# A nanobody against a TY-Chap domain protein

A tyrosine stands out in a loop near the end of the target chain, where a nanobody meets its ring and its backbone. The target is a TY-Chap central domain-containing protein from Chloroflexota, possibly just one domain of it.

Target sequence: MVFKRPAKKQNEADLQSYASTVAQILLGIGIDPQQAAMPVQQGYGWNFKRGSALVEIYIAVHEGVGYLQVLSPLIELPQANLLPLYRRLLEINLQITAAALGIHNDVVYVFHERPLEGMDAKEAGDIINMIGGYADDLDDKLVQEFGGRLYGRI

Starting nanobody: QVQLVESGGGLVQAGDSLRLSCAASGRTSEIYAMAWFRQAPGKEREFVAAIILNIDHTYYADSVRGRFTISKDNAKNTVNLRMNSLKSEDTAIYYCAASLGGLGLRPWYPGDYNYWGQGTQVTVSS

Predicted structure:
Amino acid sequence: MVFKRPAKKQNEADLQSYASTVAQILLGIGIDPQQAAMPVQQGYGWNFKRGSALVEIYIAVHEGVGYLQVLSPLIELPQANLLPLYRRLLEINLQITAAALGIHNDVVYVFHERPLEGMDAKEAGDIINMIGGYADDLDDKLVQEFGGRLYGRI
Amino acid sequence: QVQLVESGGGLVQAGDSLRLSCAASGRTSEIYAMAWFRQAPGKEREFVAAIILNIDHTYYADSVRGRFTISKDNAKNTVNLRMNSLKSEDTAIYYCAASLGGLGLRPWYPGDYNYWGQGTQVTVSS
């Protein structure tokens, strides 16, 4: 109610500044940030292709805290033998750095989420590159081992 | 609120080409992806093609890959489906669909789309 208005106004300028940082990072890797911009209900979003992978970047607010979220869908789940796949995803989660695997709507994602506070452009760029690299590396391996369907191609 | 209107259906012979269009109106700036699905009598709705609008990334069902092309026309807020080398198996009502969200979207699943057109009939005779 009345105690929420200053928090909303304070966060908008900060989000725009972080969105500009993401746009500069995209420009620096050869991606037009205006073309990569996508509609989101709140905050900012971009997507782009890296090899076969689709990389998604969000600047979002959750319970008053701003976050950078970088995700890539890897595979649609196969129809059978899900337990071996789930075990492998858990094993990979212990092996990869500053990233996690998860499932949403029967799609396996690799993702990173962190608060915006204290983040600079180098950190954001490193996260974007890391998720793109994991996505390229993992999607083919998971389909080869477990089946399912590459999300970036049908 | 988004409204979708399909056009371009009709009766054609096998081997012919046809172009479907889907015009979007209303809050079209919120659309993340658009797709074509089709439904033959007595069958479930089947994925045909989809496009992620801002990056022109496309998806195709195996049964139409190489024959059909989905594309957008930004100036007219339309998405087109050019259908070449039509077969009798392509006979169906073709539906346009739109999704507002990217996260978790499976372009090939009808349940992940928020808005639907009324459909346009395509009939391919041999």

Residues are numbered sequentially along each chain, without an antibody numbering scheme. That tyrosine is the target's Tyr151, and the binder's CDR3 lies against it, while CDR1 and CDR2 gather around the target's Met38, Asn47 and Lys49. Every structure and binding effect here comes from computation rather than measurement.

## Trial 1: W108I

Q: What happens when Trp108 in the binder's CDR3 becomes isoleucine?

A: Predicted affinity falls sharply. The tryptophan hydrogen-bonds to the target's Glu76 and packs against that residue, Tyr151 and Ile154. Isoleucine, smaller and with no side-chain donor, only grazes the target's Arg149. Hydrophobicity alone seems insufficient here.

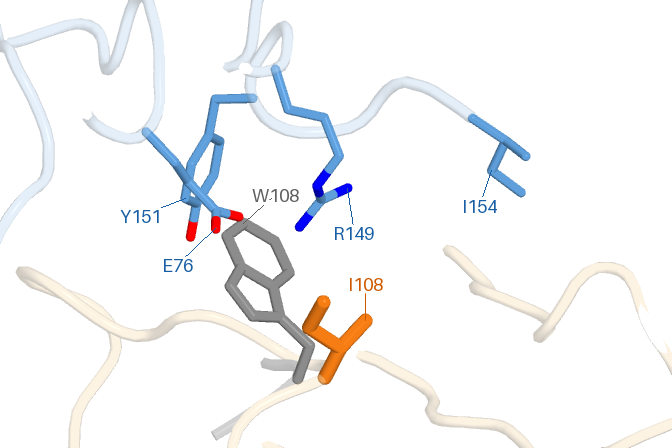
W108I beside the target's Glu76, Arg149, Tyr151 and Ile154, with the old side chain gray, the new one orange and target residues blue. Each close-up shows one of several predicted models, with close polar atoms joined by dashes; the text follows the consensus of the predictions, so the two can differ.

## Trial 2: I55R+Y59W

Q: How does CDR2 take an arginine at 55 and a tryptophan at 59?

A: Predicted affinity drops steeply, and the binder cannot be placed reliably. Ile55 originally rests on the target's Asn47, and Tyr59 on its Ile154. Added bulk, or positive charge near the target's Lys49, may be responsible, but the pair cannot be separated.

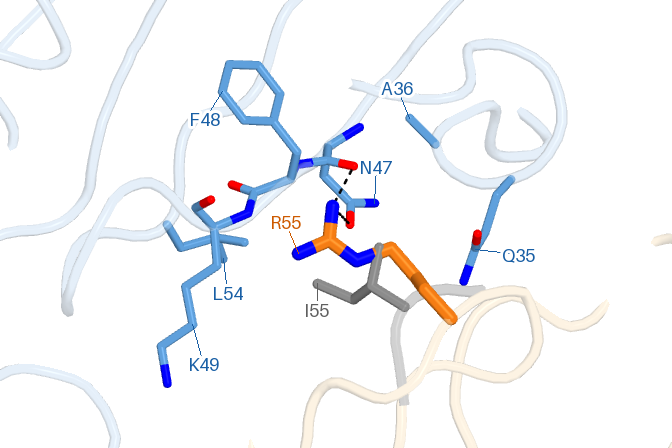
I55R among the target's Gln35, Ala36, Asn47, Phe48, Lys49 and Leu54.

## Trial 3: G104F

Q: Suppose Gly104 in CDR3 becomes phenylalanine?

A: The result is a large fall in predicted affinity. The glycine backbone hydrogen-bonds to the target's Asn105 and Tyr109. Phenylalanine may disturb that arrangement without an adequate replacement, though no dependable model of the complex emerges to confirm this.

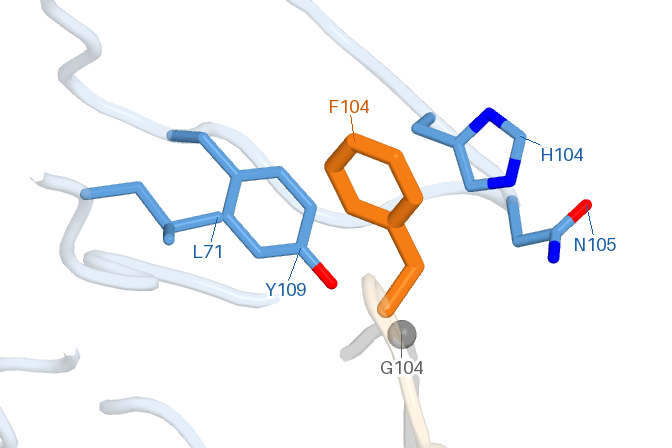
G104F with the target's Leu71, His104, Asn105 and Tyr109.

## Trial 4: R106A

Q: What does alanine do in place of Arg106 in CDR3?

A: Predicted affinity falls a long way, and the binding geometry becomes uncertain. The arginine hydrogen-bonds to the target's Asn105, forms a salt bridge with its Asp106 and lies against its Val107. A methyl group offers neither charge nor reach, and either loss could matter.

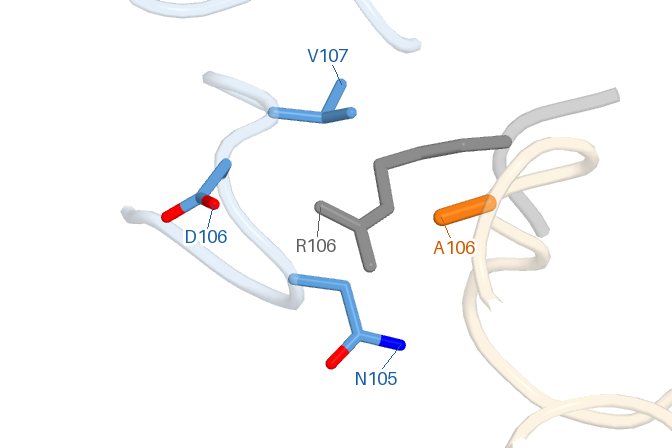
R106A next to the target's Asn105, Asp106 and Val107.

## Trial 5: I52Q

Q: And glutamine for Ile52 in CDR2?

A: Predicted affinity is far lower, with no trustworthy docked arrangement. The isoleucine only brushes the target's Asn47 and Leu54, so its contacts do not explain the fall. Perhaps it supports the shape of the binder's loop.

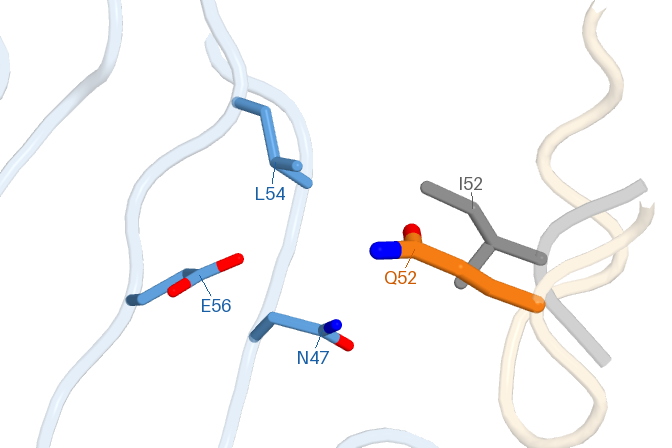
I52Q near the target's Asn47, Leu54 and Glu56.

## Trial 6: L103R+G104S

Q: What follows from arginine at 103 and serine at 104 in CDR3?

A: Predicted affinity falls heavily. Leu103 originally packs against the target's Leu71, His104 and Tyr109. Arginine instead lies on the target's Tyr58, bonds to it through the binder's backbone and hydrogen-bonds to Gln69. Serine loses the glycine's backbone bonds and makes only glancing contact, apparently leaving the leucine's patch poorly covered.

The binder's Arg106 also loses its salt bridge, and its Asp112 loses a hydrogen bond to the target's Asn105. Neither substitution can be blamed individually.

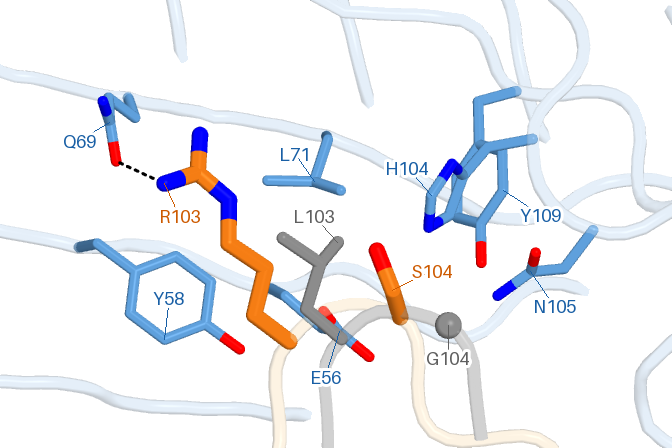
L103R+G104S with the target's Glu56, Tyr58, Gln69, Leu71, His104, Asn105 and Tyr109.

## Trial 7: Y59N+L105V

Q: How do asparagine at 59 in CDR2 and valine at 105 in CDR3 fare?

A: They bring a steep fall in predicted affinity and no reliable placement. Asparagine removes the ring that meets the target's Ile154. Leu105 bonds to the target's Tyr151 through its backbone, which a beta-branched valine might distort. Either could be the cause.

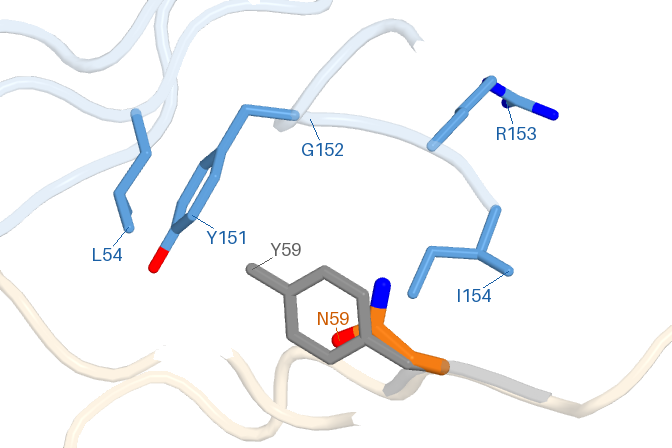
Y59N, laid onto the earlier design's pose, with the target's Leu54, Tyr151, Gly152, Arg153 and Ile154.

## Trial 8: H57D

Q: What if His57 in CDR2 becomes aspartate?

A: Predicted affinity rises. Histidine simply packs against the target's Lys49, whereas aspartate keeps that contact and adds a salt bridge, so complementary charge is the likely reason. The binder's Tyr59 and Trp108 also settle against the target's Gly152, and its framework Phe47 against Ile154. This becomes the best design so far, and H57D is carried forward.

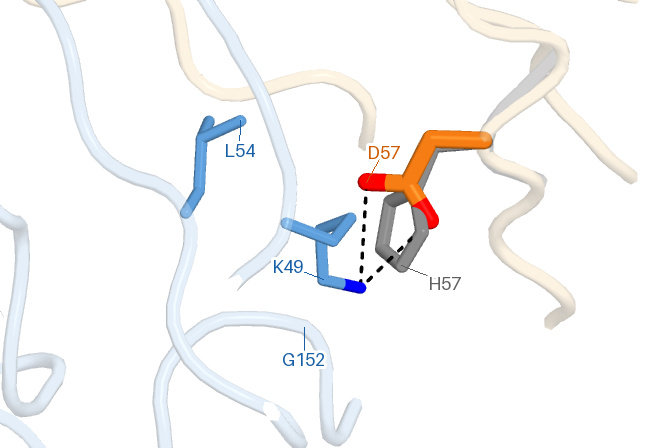
H57D with the target's Lys49, Leu54 and Gly152.

## Trial 9: W108Y

Q: What comes of tyrosine in place of Trp108 in CDR3?

A: Predicted affinity falls far below that of the best design so far. Tyrosine still hydrogen-bonds to the target's Glu76 and adds a bond to Arg149, but loses tryptophan's packing on Tyr151 and Gly152. The binder's Leu103 also leaves the target's Leu71. Together with the isoleucine result, this suggests that the broad indole surface matters beyond its hydrogen bond.

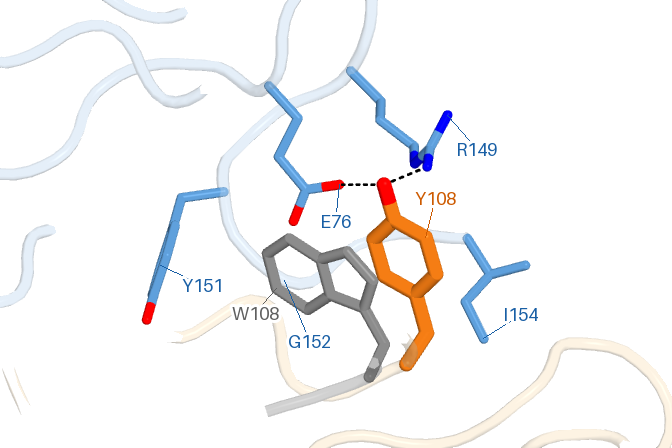
W108Y amid the target's Glu76, Arg149, Tyr151, Gly152 and Ile154.

## Trial 10: I31Q

Q: Does glutamine for Ile31 in CDR1 make a difference?

A: Yes, predicted affinity falls. Both side chains only skim the target's Pro39, so the contacts offer no explanation.

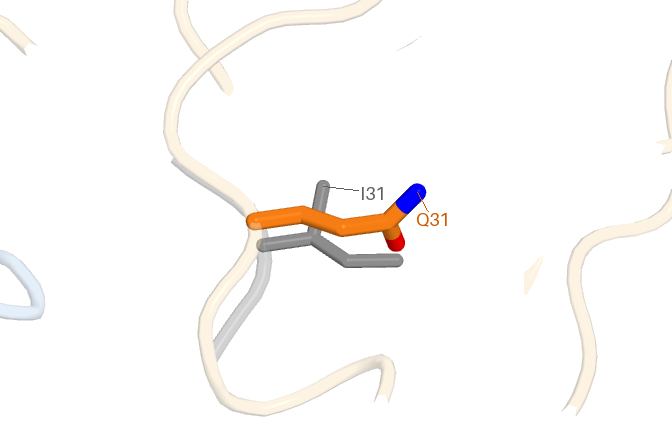
I31Q, with no target residue close enough to be drawn.

## Trial 11: E30F+N54D

Q: What about phenylalanine at 30 in CDR1 with aspartate at 54 in CDR2?

A: Predicted affinity plunges, and no convincing complex is found. Glu30 hardly reaches the target's Pro39, but Asn54 hydrogen-bonds to the target's Asn47 and the backbone of Gln35, Ala36 and Ala37. Aspartate lacks the amide's ability to donate to backbone carbonyls. That makes N54D the likelier cause, although it is not tested alone.

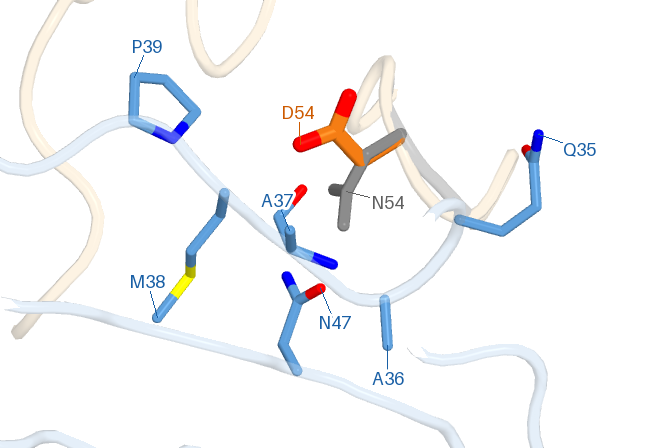
N54D, laid onto the earlier design's pose, beside the target's Gln35, Ala36, Ala37, Met38, Pro39 and Asn47.

## Trial 12: Y59P

Q: Where does proline at position 59 of CDR2 lead?

A: It leads to a large fall in predicted affinity and an unresolved binding position. In the best design so far, Tyr59 packs against the target's Tyr151 and Gly152. Proline removes that ring and constrains the backbone, either of which could hurt.

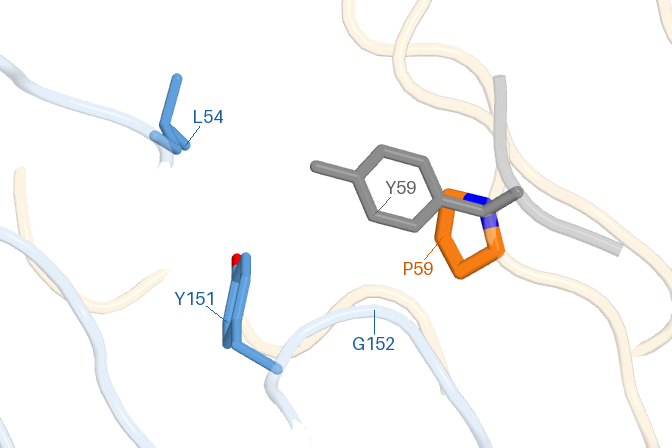
Y59P near the target's Leu54, Tyr151 and Gly152.

## Trial 13: E30I+G104W

Q: What is the effect of isoleucine at 30 in CDR1 and tryptophan at 104 in CDR3?

A: The pair raises predicted affinity, and both substitutions are carried forward. Position 30 still only grazes the target's Pro39. Tryptophan trades the glycine's backbone bonds for packing on the target's Leu71, His104 and Tyr109, while the binder's Leu103 shifts from Tyr109 to Tyr58. The binder's Asp62 gains a backbone bond to the target's Ile154, though Arg106 loses its salt bridge and Trp108 its bond to Glu76.

The new packing plausibly outweighs these losses, but neither substitution is isolated. Since phenylalanine at 104 fares badly in the starting design, bulk alone is no explanation; the indole's shape or the accompanying substitutions may matter.

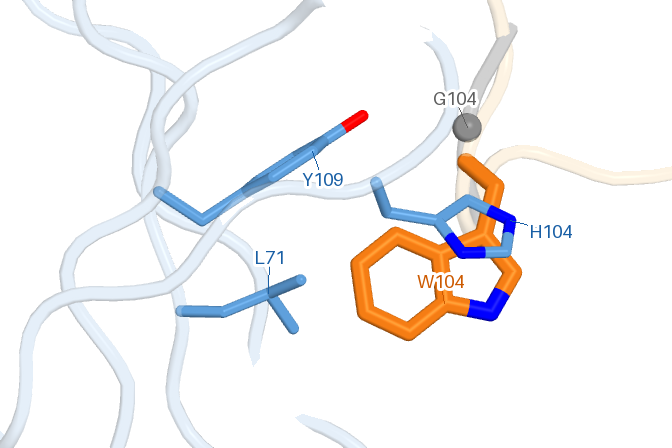
G104W against the target's Leu71, His104 and Tyr109.

## Trial 14: L103R

Q: What does arginine at 103 in CDR3 do as a single substitution?

A: Predicted affinity rises, giving a new best design so far. Arginine keeps the leucine's packing and backbone bond with the target's Tyr58, gives up Leu71 and reaches a hydrogen bond with Gln69. The binder's Asp62 loses its backbone bond.

Arginine makes these same contacts in trial 6, where predicted affinity falls. A likely difference is its neighbour: Trp104 now covers the patch that Ser104 leaves largely bare.

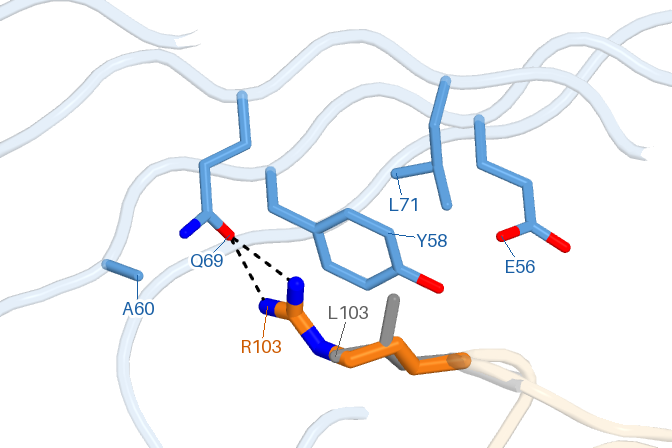
L103R with the target's Glu56, Tyr58, Ala60, Gln69 and Leu71.

## Trial 15: Y32T

Q: How does threonine compare with Tyr32 in CDR1?

A: With threonine, predicted affinity falls. Tyrosine lies across the target's Met38 and Pro39 and hydrogen-bonds to Asn47. Threonine retains only Pro39, its hydroxyl apparently too close to the backbone to reach Asn47. New packing between the binder's Arg103 and the target's Leu71 does not compensate.

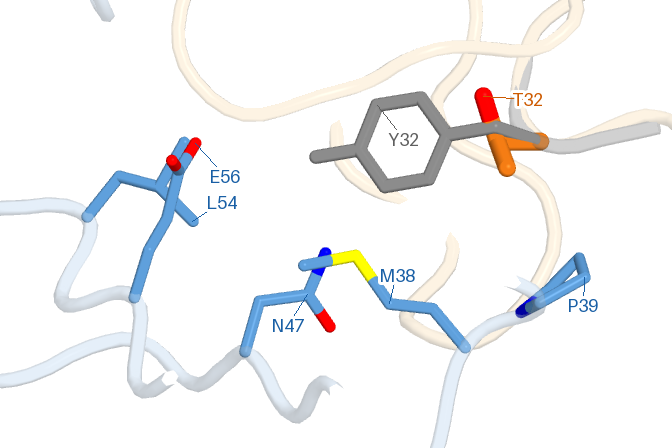
Y32T by the target's Met38, Pro39, Asn47, Leu54 and Glu56.

## Trial 16: I55M+R103T

Q: What results from methionine at 55 in CDR2 and threonine at 103 in CDR3?

A: Predicted affinity falls sharply, and the binder's placement is in doubt. Threonine is probably too short to reproduce arginine's contacts with the target's Tyr58 and Gln69, and flexible methionine may sit differently on its Asn47. Their shares of the loss are unknown.

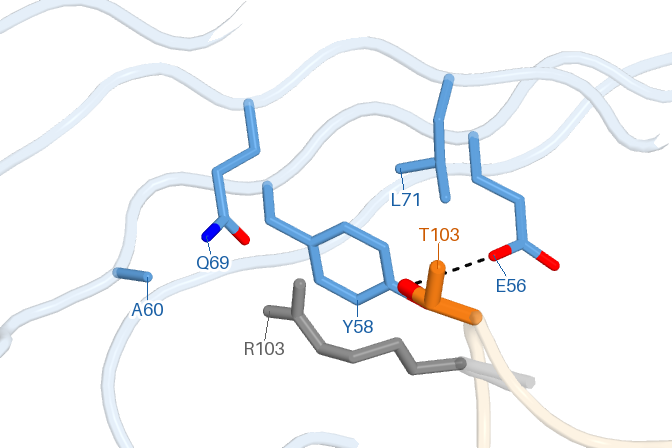
R103T with the target's Glu56, Tyr58, Ala60, Gln69 and Leu71.

## The resulting design

The best design overall comes from trial 14 and carries E30I+H57D+L103R+G104W. Its predicted affinity is far above the starting nanobody's, and its interface is modelled with confidence.

Final sequence: QVQLVESGGGLVQAGDSLRLSCAASGRTSIIYAMAWFRQAPGKEREFVAAIILNIDDTYYADSVRGRFTISKDNAKNTVNLRMNSLKSEDTAIYYCAASLGGRWLRPWYPGDYNYWGQGTQVTVSS

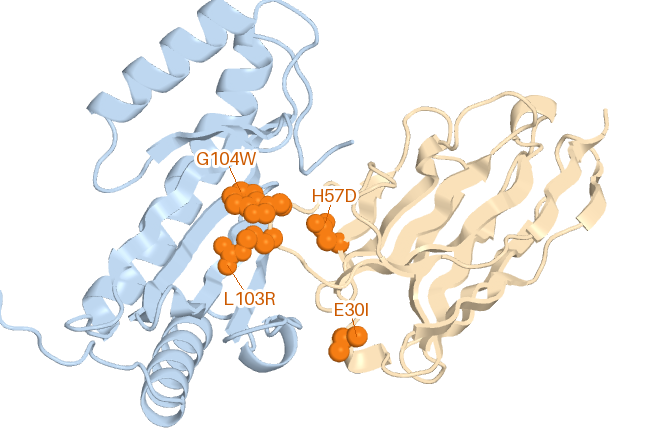
The whole final complex, with the target pale blue, the binder pale orange and side chains that differ from the start as orange spheres.

## What this target wants

The predictions favor a broad indole at binder position 108, against the target's Glu76, Tyr151 and Ile154. They also favor tryptophan at 104, tested alongside E30I, over the target's Leu71, His104 and Tyr109. With that patch covered, a long arginine at 103 suits the target's Tyr58 and Gln69. Arginine is also preferred to alanine at 106, where it finally packs on the target's Asn105 and Val107 without a salt bridge.

Elsewhere, they favor aspartate at 57 opposite the target's Lys49, tyrosine at 32 reaching its Asn47, and tyrosine at 59 against its Tyr151. Asn54, an amide facing the target's backbone, is worth keeping in the binder, as are Ile55 and Leu105, though all three are changed only in pairs.

They disfavor smaller side chains at binder positions 32, 106 and 108, proline at 59, phenylalanine at 104 in the starting design, and glutamine at 31 or 52, even though those isoleucines make little contact with the target.